Q: What chemical problem does this site on ribosome-binding factor A from Polyangiaceae pose?

A: Acidic side chains, exposed backbone and hydrophobic patches lie close together, so a binder must cover nonpolar surface without stranding polar groups. The structures and outcomes discussed here are computed, not measured.

Q: The target sequence is: MGKDRSRSRAGARSGVDADSLFGGTAARKAQRKERQLCRQVQEAVSDALAALRDDVLQDVWVMDVEPAPDASRLAVIVRGGPSSPPDEVVARLERVAGYVRSEVAAAITRKRAPTLTFQVLPPEVAP

The starting binder, 88 residues long, is: MEEFIREFERIMEKFNDEDSREIVRELIEFIKKHGEASPDELRLVFHKELKKLIKKNEDNDEYIEFRKQLKKVMFKLYKYLLKKQEEQ

Estimate how tyrosine in place of the binder's His47, with valine in place of Lys68, affects binding.

A: It likely impairs it. On helix 3, Tyr47 still touches the target's Asp59 but loses histidine's hydrogen bond, a possible cause. On helix 4, Val68 keeps contact with the target's Asp47 but offers no positive charge.

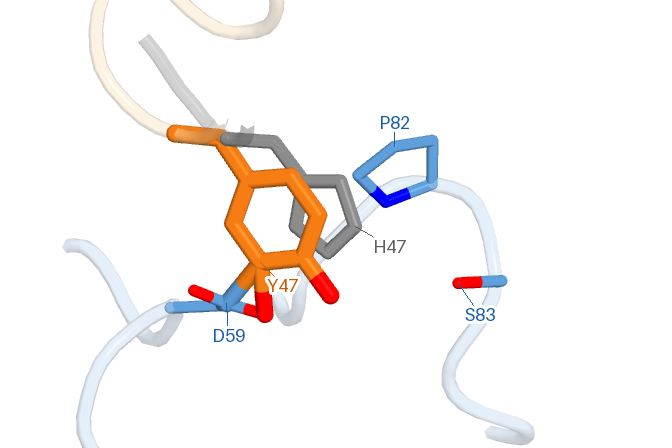
Tyrosine in place of His47 near target Asp59 and Pro82, with old side chains gray, new ones orange and target residues blue. Here and below, any dashes link polar atoms that lie close in one sampled model; the text goes by what most predictions agree on, which may be fewer bonds.

Q: Would leucine in place of Phe46 and tyrosine in place of Met74 hurt the binder's grip?

A: Yes, the predicted grip is far weaker. Both new side chains, on helices 3 and 4, meet the target's Trp61, but the binder's Phe75 loses it. Reshaping that pocket may disturb its packing.

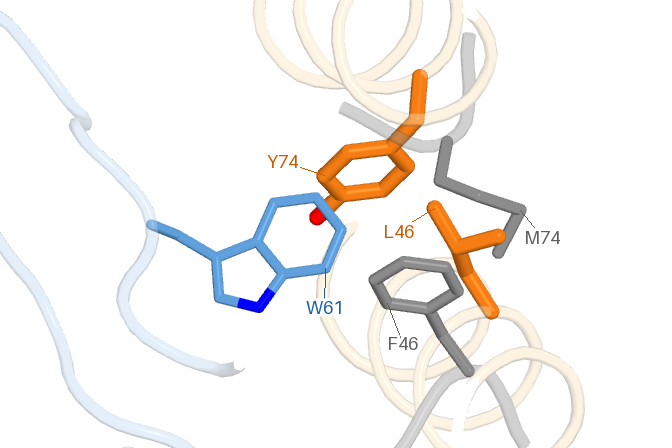
Leucine in place of Phe46 and tyrosine in place of Met74, beside target Trp61.

Q: Do glutamine in place of Lys68 and aspartate in place of Tyr78 compromise recognition?

A: Yes, severely, with no reliable complex predicted. Tyr78, on helix 4, normally covers the target's Trp61 and Met63 and hydrogen-bonds to its Glu124. Aspartate plausibly suits neither hydrophobic nor acidic neighbours.

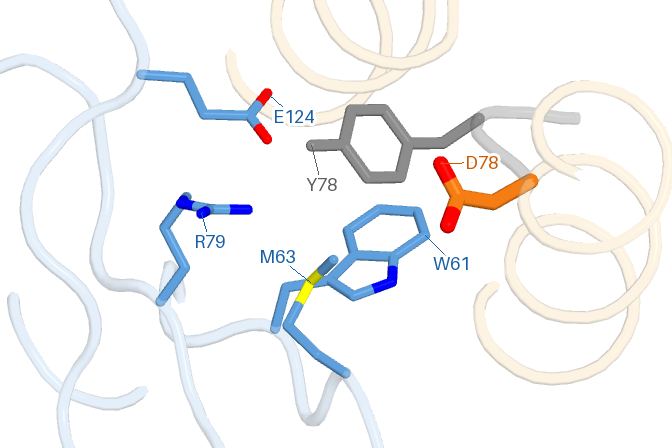
Aspartate in place of Tyr78, near target Trp61, Met63 and Glu124.

Q: Would you expect arginine in place of Asp40, tryptophan in place of Leu44 and arginine in place of Lys72 to destabilise the complex?

A: No, it is likely stabilised, and this becomes the baseline. On helix 3, Arg40 turns a like-charge encounter with the target's Glu124 into a salt bridge, and Trp44 offers a broader face to its Pro82. Arg72, on helix 4, keeps the bridge to target Asp47 but drops that to Glu43. The charge reversal may help, though no mutation is isolated.

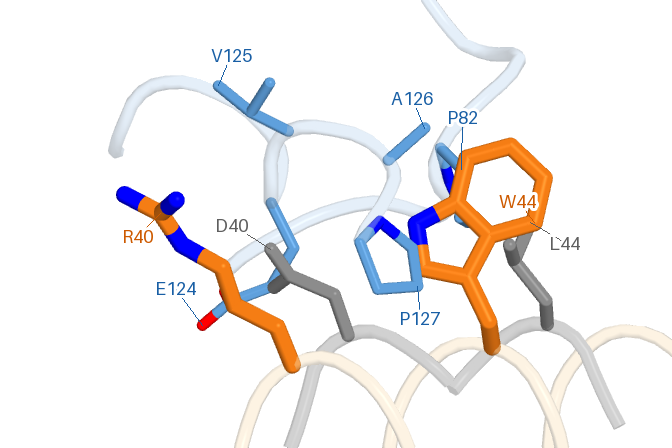
Arginine in place of Asp40 and tryptophan in place of Leu44, near target Pro82 and Glu124.

Q: Suppose we introduce leucine in place of Arg40, alanine in place of Arg67 and tryptophan in place of Phe75. What happens?

A: Probably little change, so the baseline stays. Leu40 trades the salt bridge for packing along the target's tail. On helix 4, Ala67 gives up a hydrogen bond to target Ala50's backbone, while Trp75 still covers Trp61 and Met63. New binder contacts with target Arg53 may compensate.

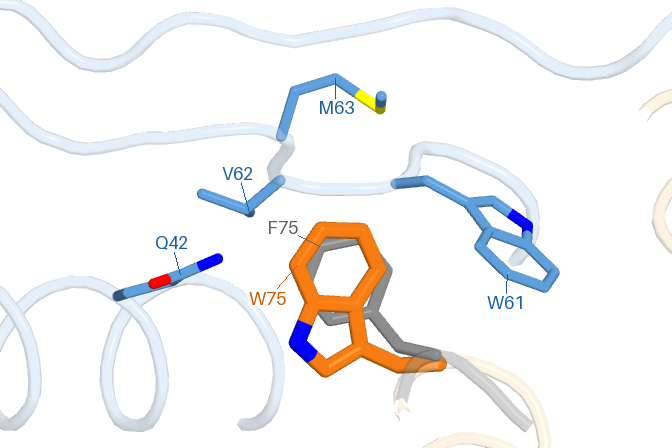
Tryptophan in place of Phe75, near target Trp61, Val62 and Met63.

Q: Estimate the effect of tyrosine in place of Glu41 and methionine in place of Tyr78.

A: Binding is likely much impaired. Position 41, on helix 3, lets go of the target's Pro127. Met78 still reaches target Trp61 but loses Met63 and the hydrogen bonds to Arg79 and Glu124, suggesting tyrosine's ring and hydroxyl are useful.

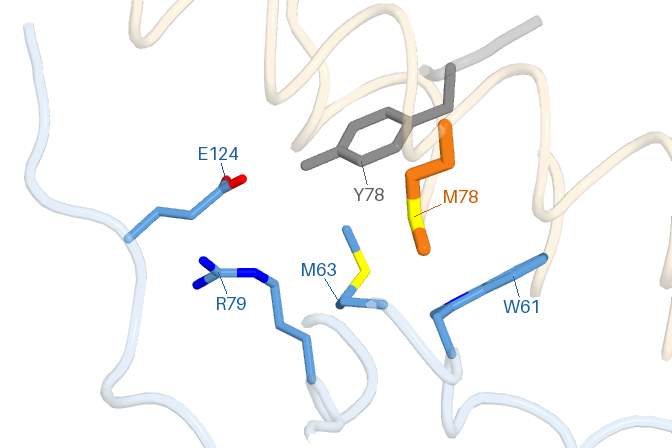
Methionine in place of Tyr78, near target Trp61, Met63, Arg79 and Glu124.

Q: Would valine in place of Glu58, serine in place of Lys71 and tyrosine in place of Arg72 hurt the grip?

A: Yes, greatly; the prediction finds no dependable arrangement. Glu58, in a loop, only grazes the target. Lys71, on helix 4, hydrogen-bonds to the backbone of target Gln58 and Val60, probably beyond serine's reach, and tyrosine cannot replace Arg72's salt bridge.

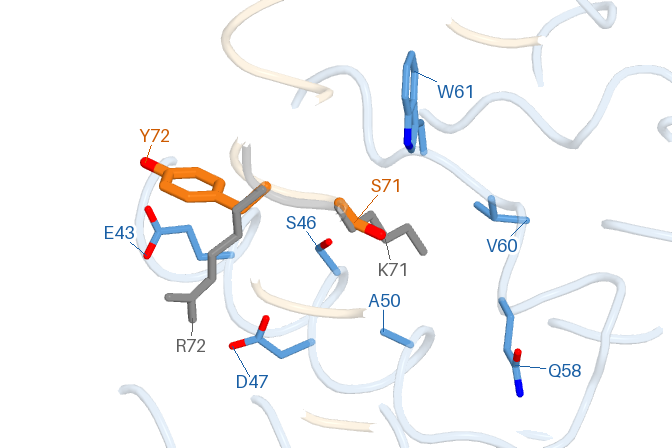
Serine in place of Lys71 and tyrosine in place of Arg72, laid onto the earlier pose near target Asp47, Gln58 and Val60.

Q: Do lysine in place of Arg43 and lysine in place of Arg67 compromise recognition?

A: Yes, predicted recognition falls sharply, leaving the pose uncertain despite unchanged charge. Arg43, on helix 3, bridges to the target's Asp59, bonds to its backbone there and at Gly80, and lies against Trp61. Lysine may not reproduce that network, though the Arg67 mutation could contribute.

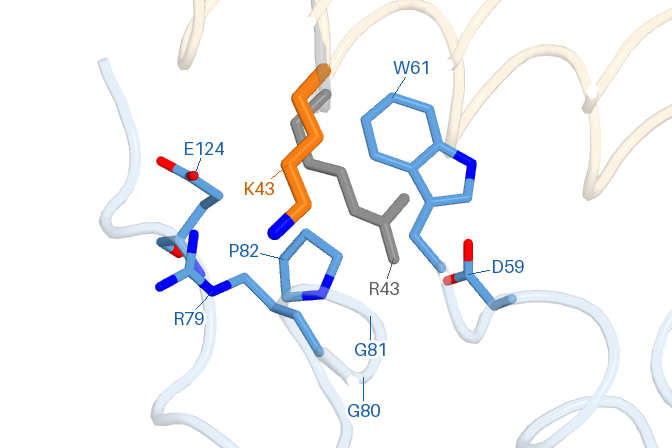
Lysine in place of Arg43, laid onto the earlier pose near target Asp59, Trp61 and Gly80.

Q: Would you expect proline in place of Arg72 and leucine in place of Phe75 to destabilise the complex?

A: Yes, it is likely destabilised. Pro72 loses the bridge to the target's Asp47 and may distort helix 4. Leu75 keeps target Trp61 and Met63 but misses Val62.

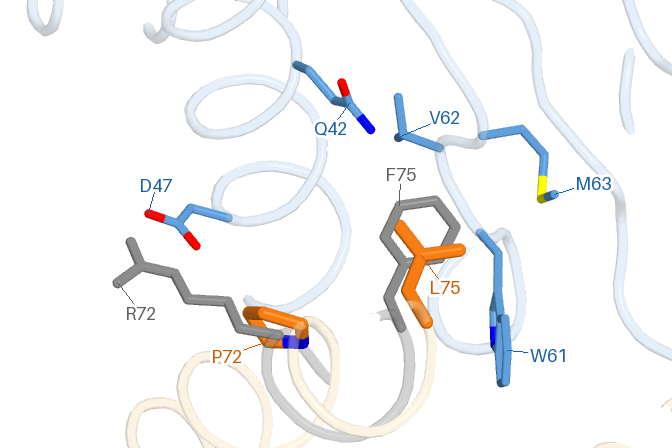
Proline in place of Arg72 and leucine in place of Phe75, near target Asp47 and Trp61.

Q: Suppose we introduce tyrosine in place of His47, histidine in place of Leu50 and aspartate in place of Lys68?

A: Binding would probably weaken greatly, and no trustworthy pose emerges. His47's hydrogen bond and helix 3 packing by Leu50 on the target's Gln58 and Asp59 are at stake, while Asp68 could repel target Asp47.

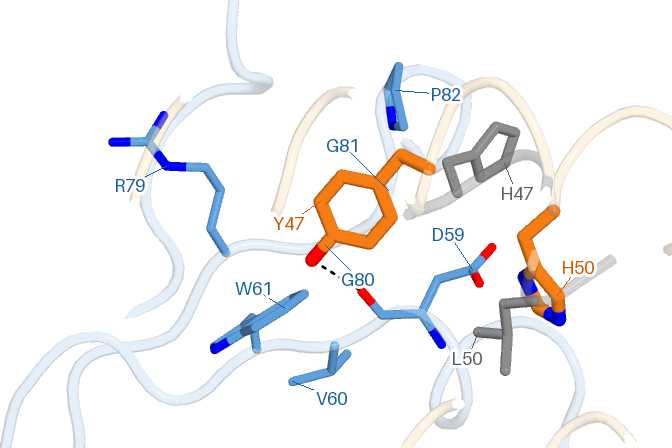
Tyrosine in place of His47 and histidine in place of Leu50, near target Asp59 and Pro82.

Q: Estimate the effect of arginine in place of Trp44 and arginine in place of His47.

A: They likely impair binding. Arg47 gains a salt bridge to the target's Asp59, but both positions abandon its Pro82. Added charge apparently cannot repay the lost ring packing.

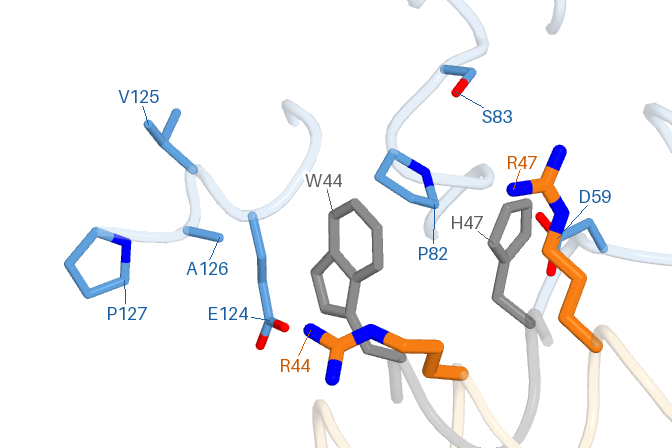
Arginine in place of both Trp44 and His47, near target Asp59 and Pro82.

Q: Would valine in place of Glu41, tyrosine in place of Arg67 and methionine in place of Phe75 hurt the grip?

A: No, predicted binding holds steady, and the baseline stays. Val41 retains the target's Pro127, Tyr67 bonds to its backbone at Gln58 instead of Ala50, and Met75 covers its Trp61 and Val62. These positions seem adaptable.

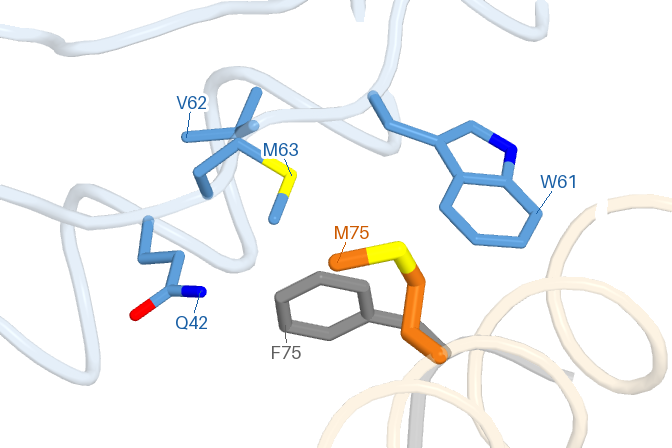
Methionine in place of Phe75, near target Trp61, Val62 and Met63.

Q: Do asparagine in place of His47 and phenylalanine in place of Ile54 compromise recognition?

A: Yes, heavily, by prediction. Asn47 loses both the hydrogen bond to the target's Asp59 and contact with its Pro82, so polarity alone seems insufficient. Phe54, on helix 3, shifts from target Asp55 toward Arg53.

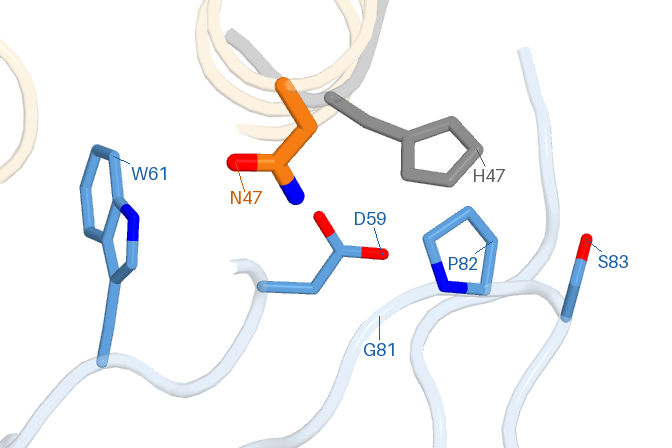
Asparagine in place of His47, near target Asp59 and Pro82.

Q: Would you expect glutamine in place of Lys51 and glutamine in place of Asn60 to destabilise the complex?

A: No, it is likely much more stable, and becomes the baseline. Neither original residue holds the target steadily. Gln51, on helix 3, merely brushes its Asp59, while Gln60, starting helix 4, hydrogen-bonds to its Gln58. The longer reach may help, but contacts hardly explain so large a gain.

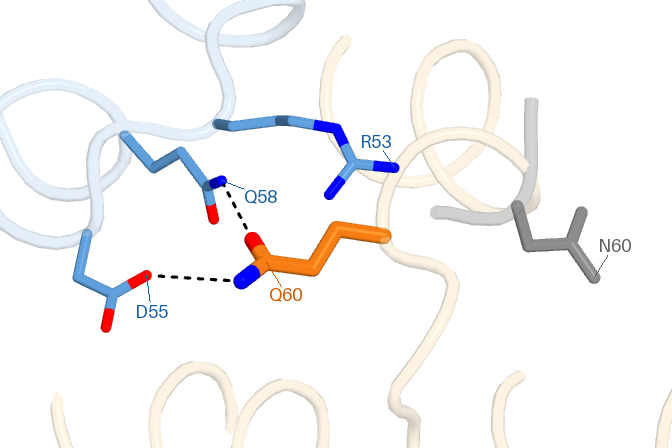
Glutamine in place of Asn60 near target Gln58, with the old binder laid onto the new pose.

Q: Suppose we introduce tyrosine in place of Arg43, phenylalanine in place of His47 and valine in place of Phe75?

A: Binding would probably weaken. The new rings spread over the target's Trp61, Gly81 and Pro82, but both positions lose their polar bonds to its Asp59, which packing apparently cannot replace. Val75 loses target Val62.

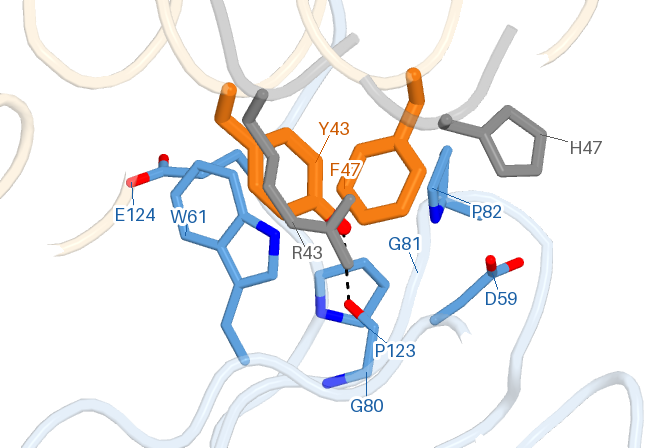
Tyrosine in place of Arg43 and phenylalanine in place of His47, near target Asp59, Trp61 and Pro82.

Q: Estimate the effect of lysine in place of Asp61 and valine in place of Phe75.

A: They likely maintain binding; the baseline stays. Lys61, on helix 4, forfeits a salt bridge to the target's Arg53, while Val75 keeps its Trp61 and Met63. Tolerating valine here points to the helix 3 mutations as the previous trial's problem.

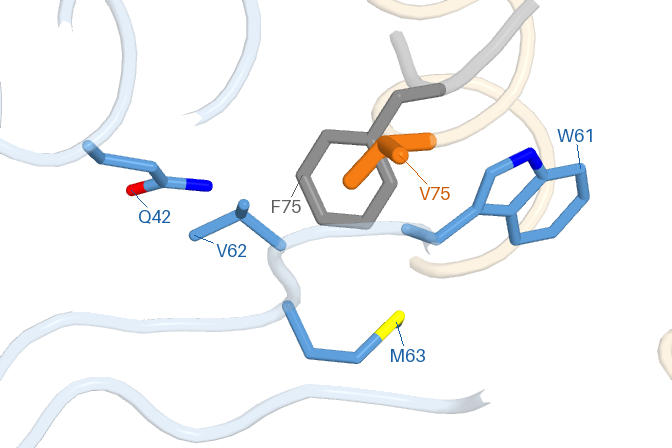
Valine in place of Phe75, near target Trp61, Val62 and Met63.

Q: Would alanine in place of Val24, phenylalanine in place of His47 and tyrosine in place of Leu50 hurt the grip?

A: Yes, predicted binding is far weaker. Position 24, on helix 2, stays off the target. Phe47 cannot hydrogen-bond to target Asp59, Tyr50 no longer touches it, and the binder's Arg43 loses its bonds there too, probably leaving that acid poorly satisfied.

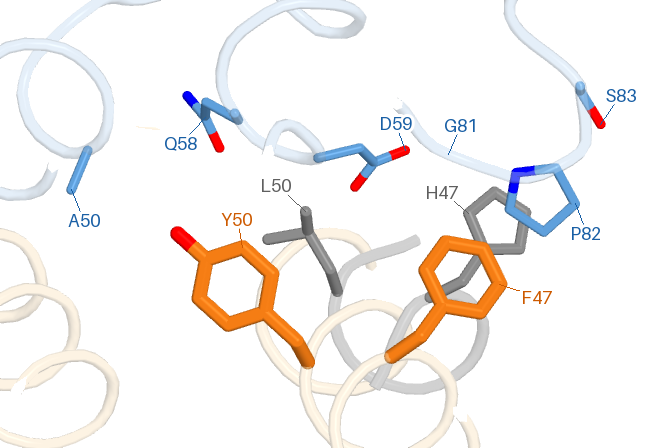
Phenylalanine in place of His47 and tyrosine in place of Leu50, near target Gln58, Asp59 and Pro82.

Q: Which design is best overall?

A: The one carrying Arg40, Trp44, Gln51, Gln60 and Arg72, predicted to bind far better than the start: MEEFIREFERIMEKFNDEDSREIVRELIEFIKKHGEASPRELRWVFHKELQKLIKKNEDQDEYIEFRKQLKRVMFKLYKYLLKKQEEQ

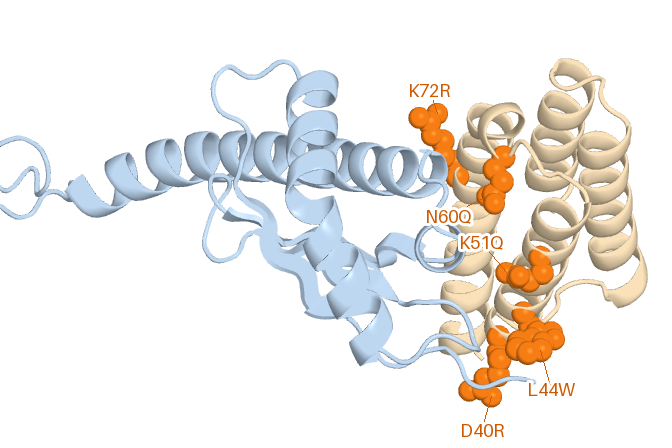
The final complex, with target pale blue, binder pale orange and mutated side chains as orange spheres.

Q: What does this target want from a binder?

A: The predictions favor Arg43 and His47 bonding to the target's Asp59, with Leu50 alongside, and Phe46, Met74 and Tyr78 enclosing its Trp61. They favor Lys71 reaching the target's backbone, Arg72 and Lys68 facing its Asp47, and Gln60 meeting its Gln58. Arg40 and Trp44 suit the target's tail and Pro82, with Arg40 finally bonding to Val125's backbone rather than Glu124.

Position 67 looks flexible, and 75 accepts varied hydrophobic residues. The predictions discourage replacing His47 or Tyr78, putting acids beside target acids, and introducing proline into helix 4. Since mutations always come in groups, each individual preference remains an inference.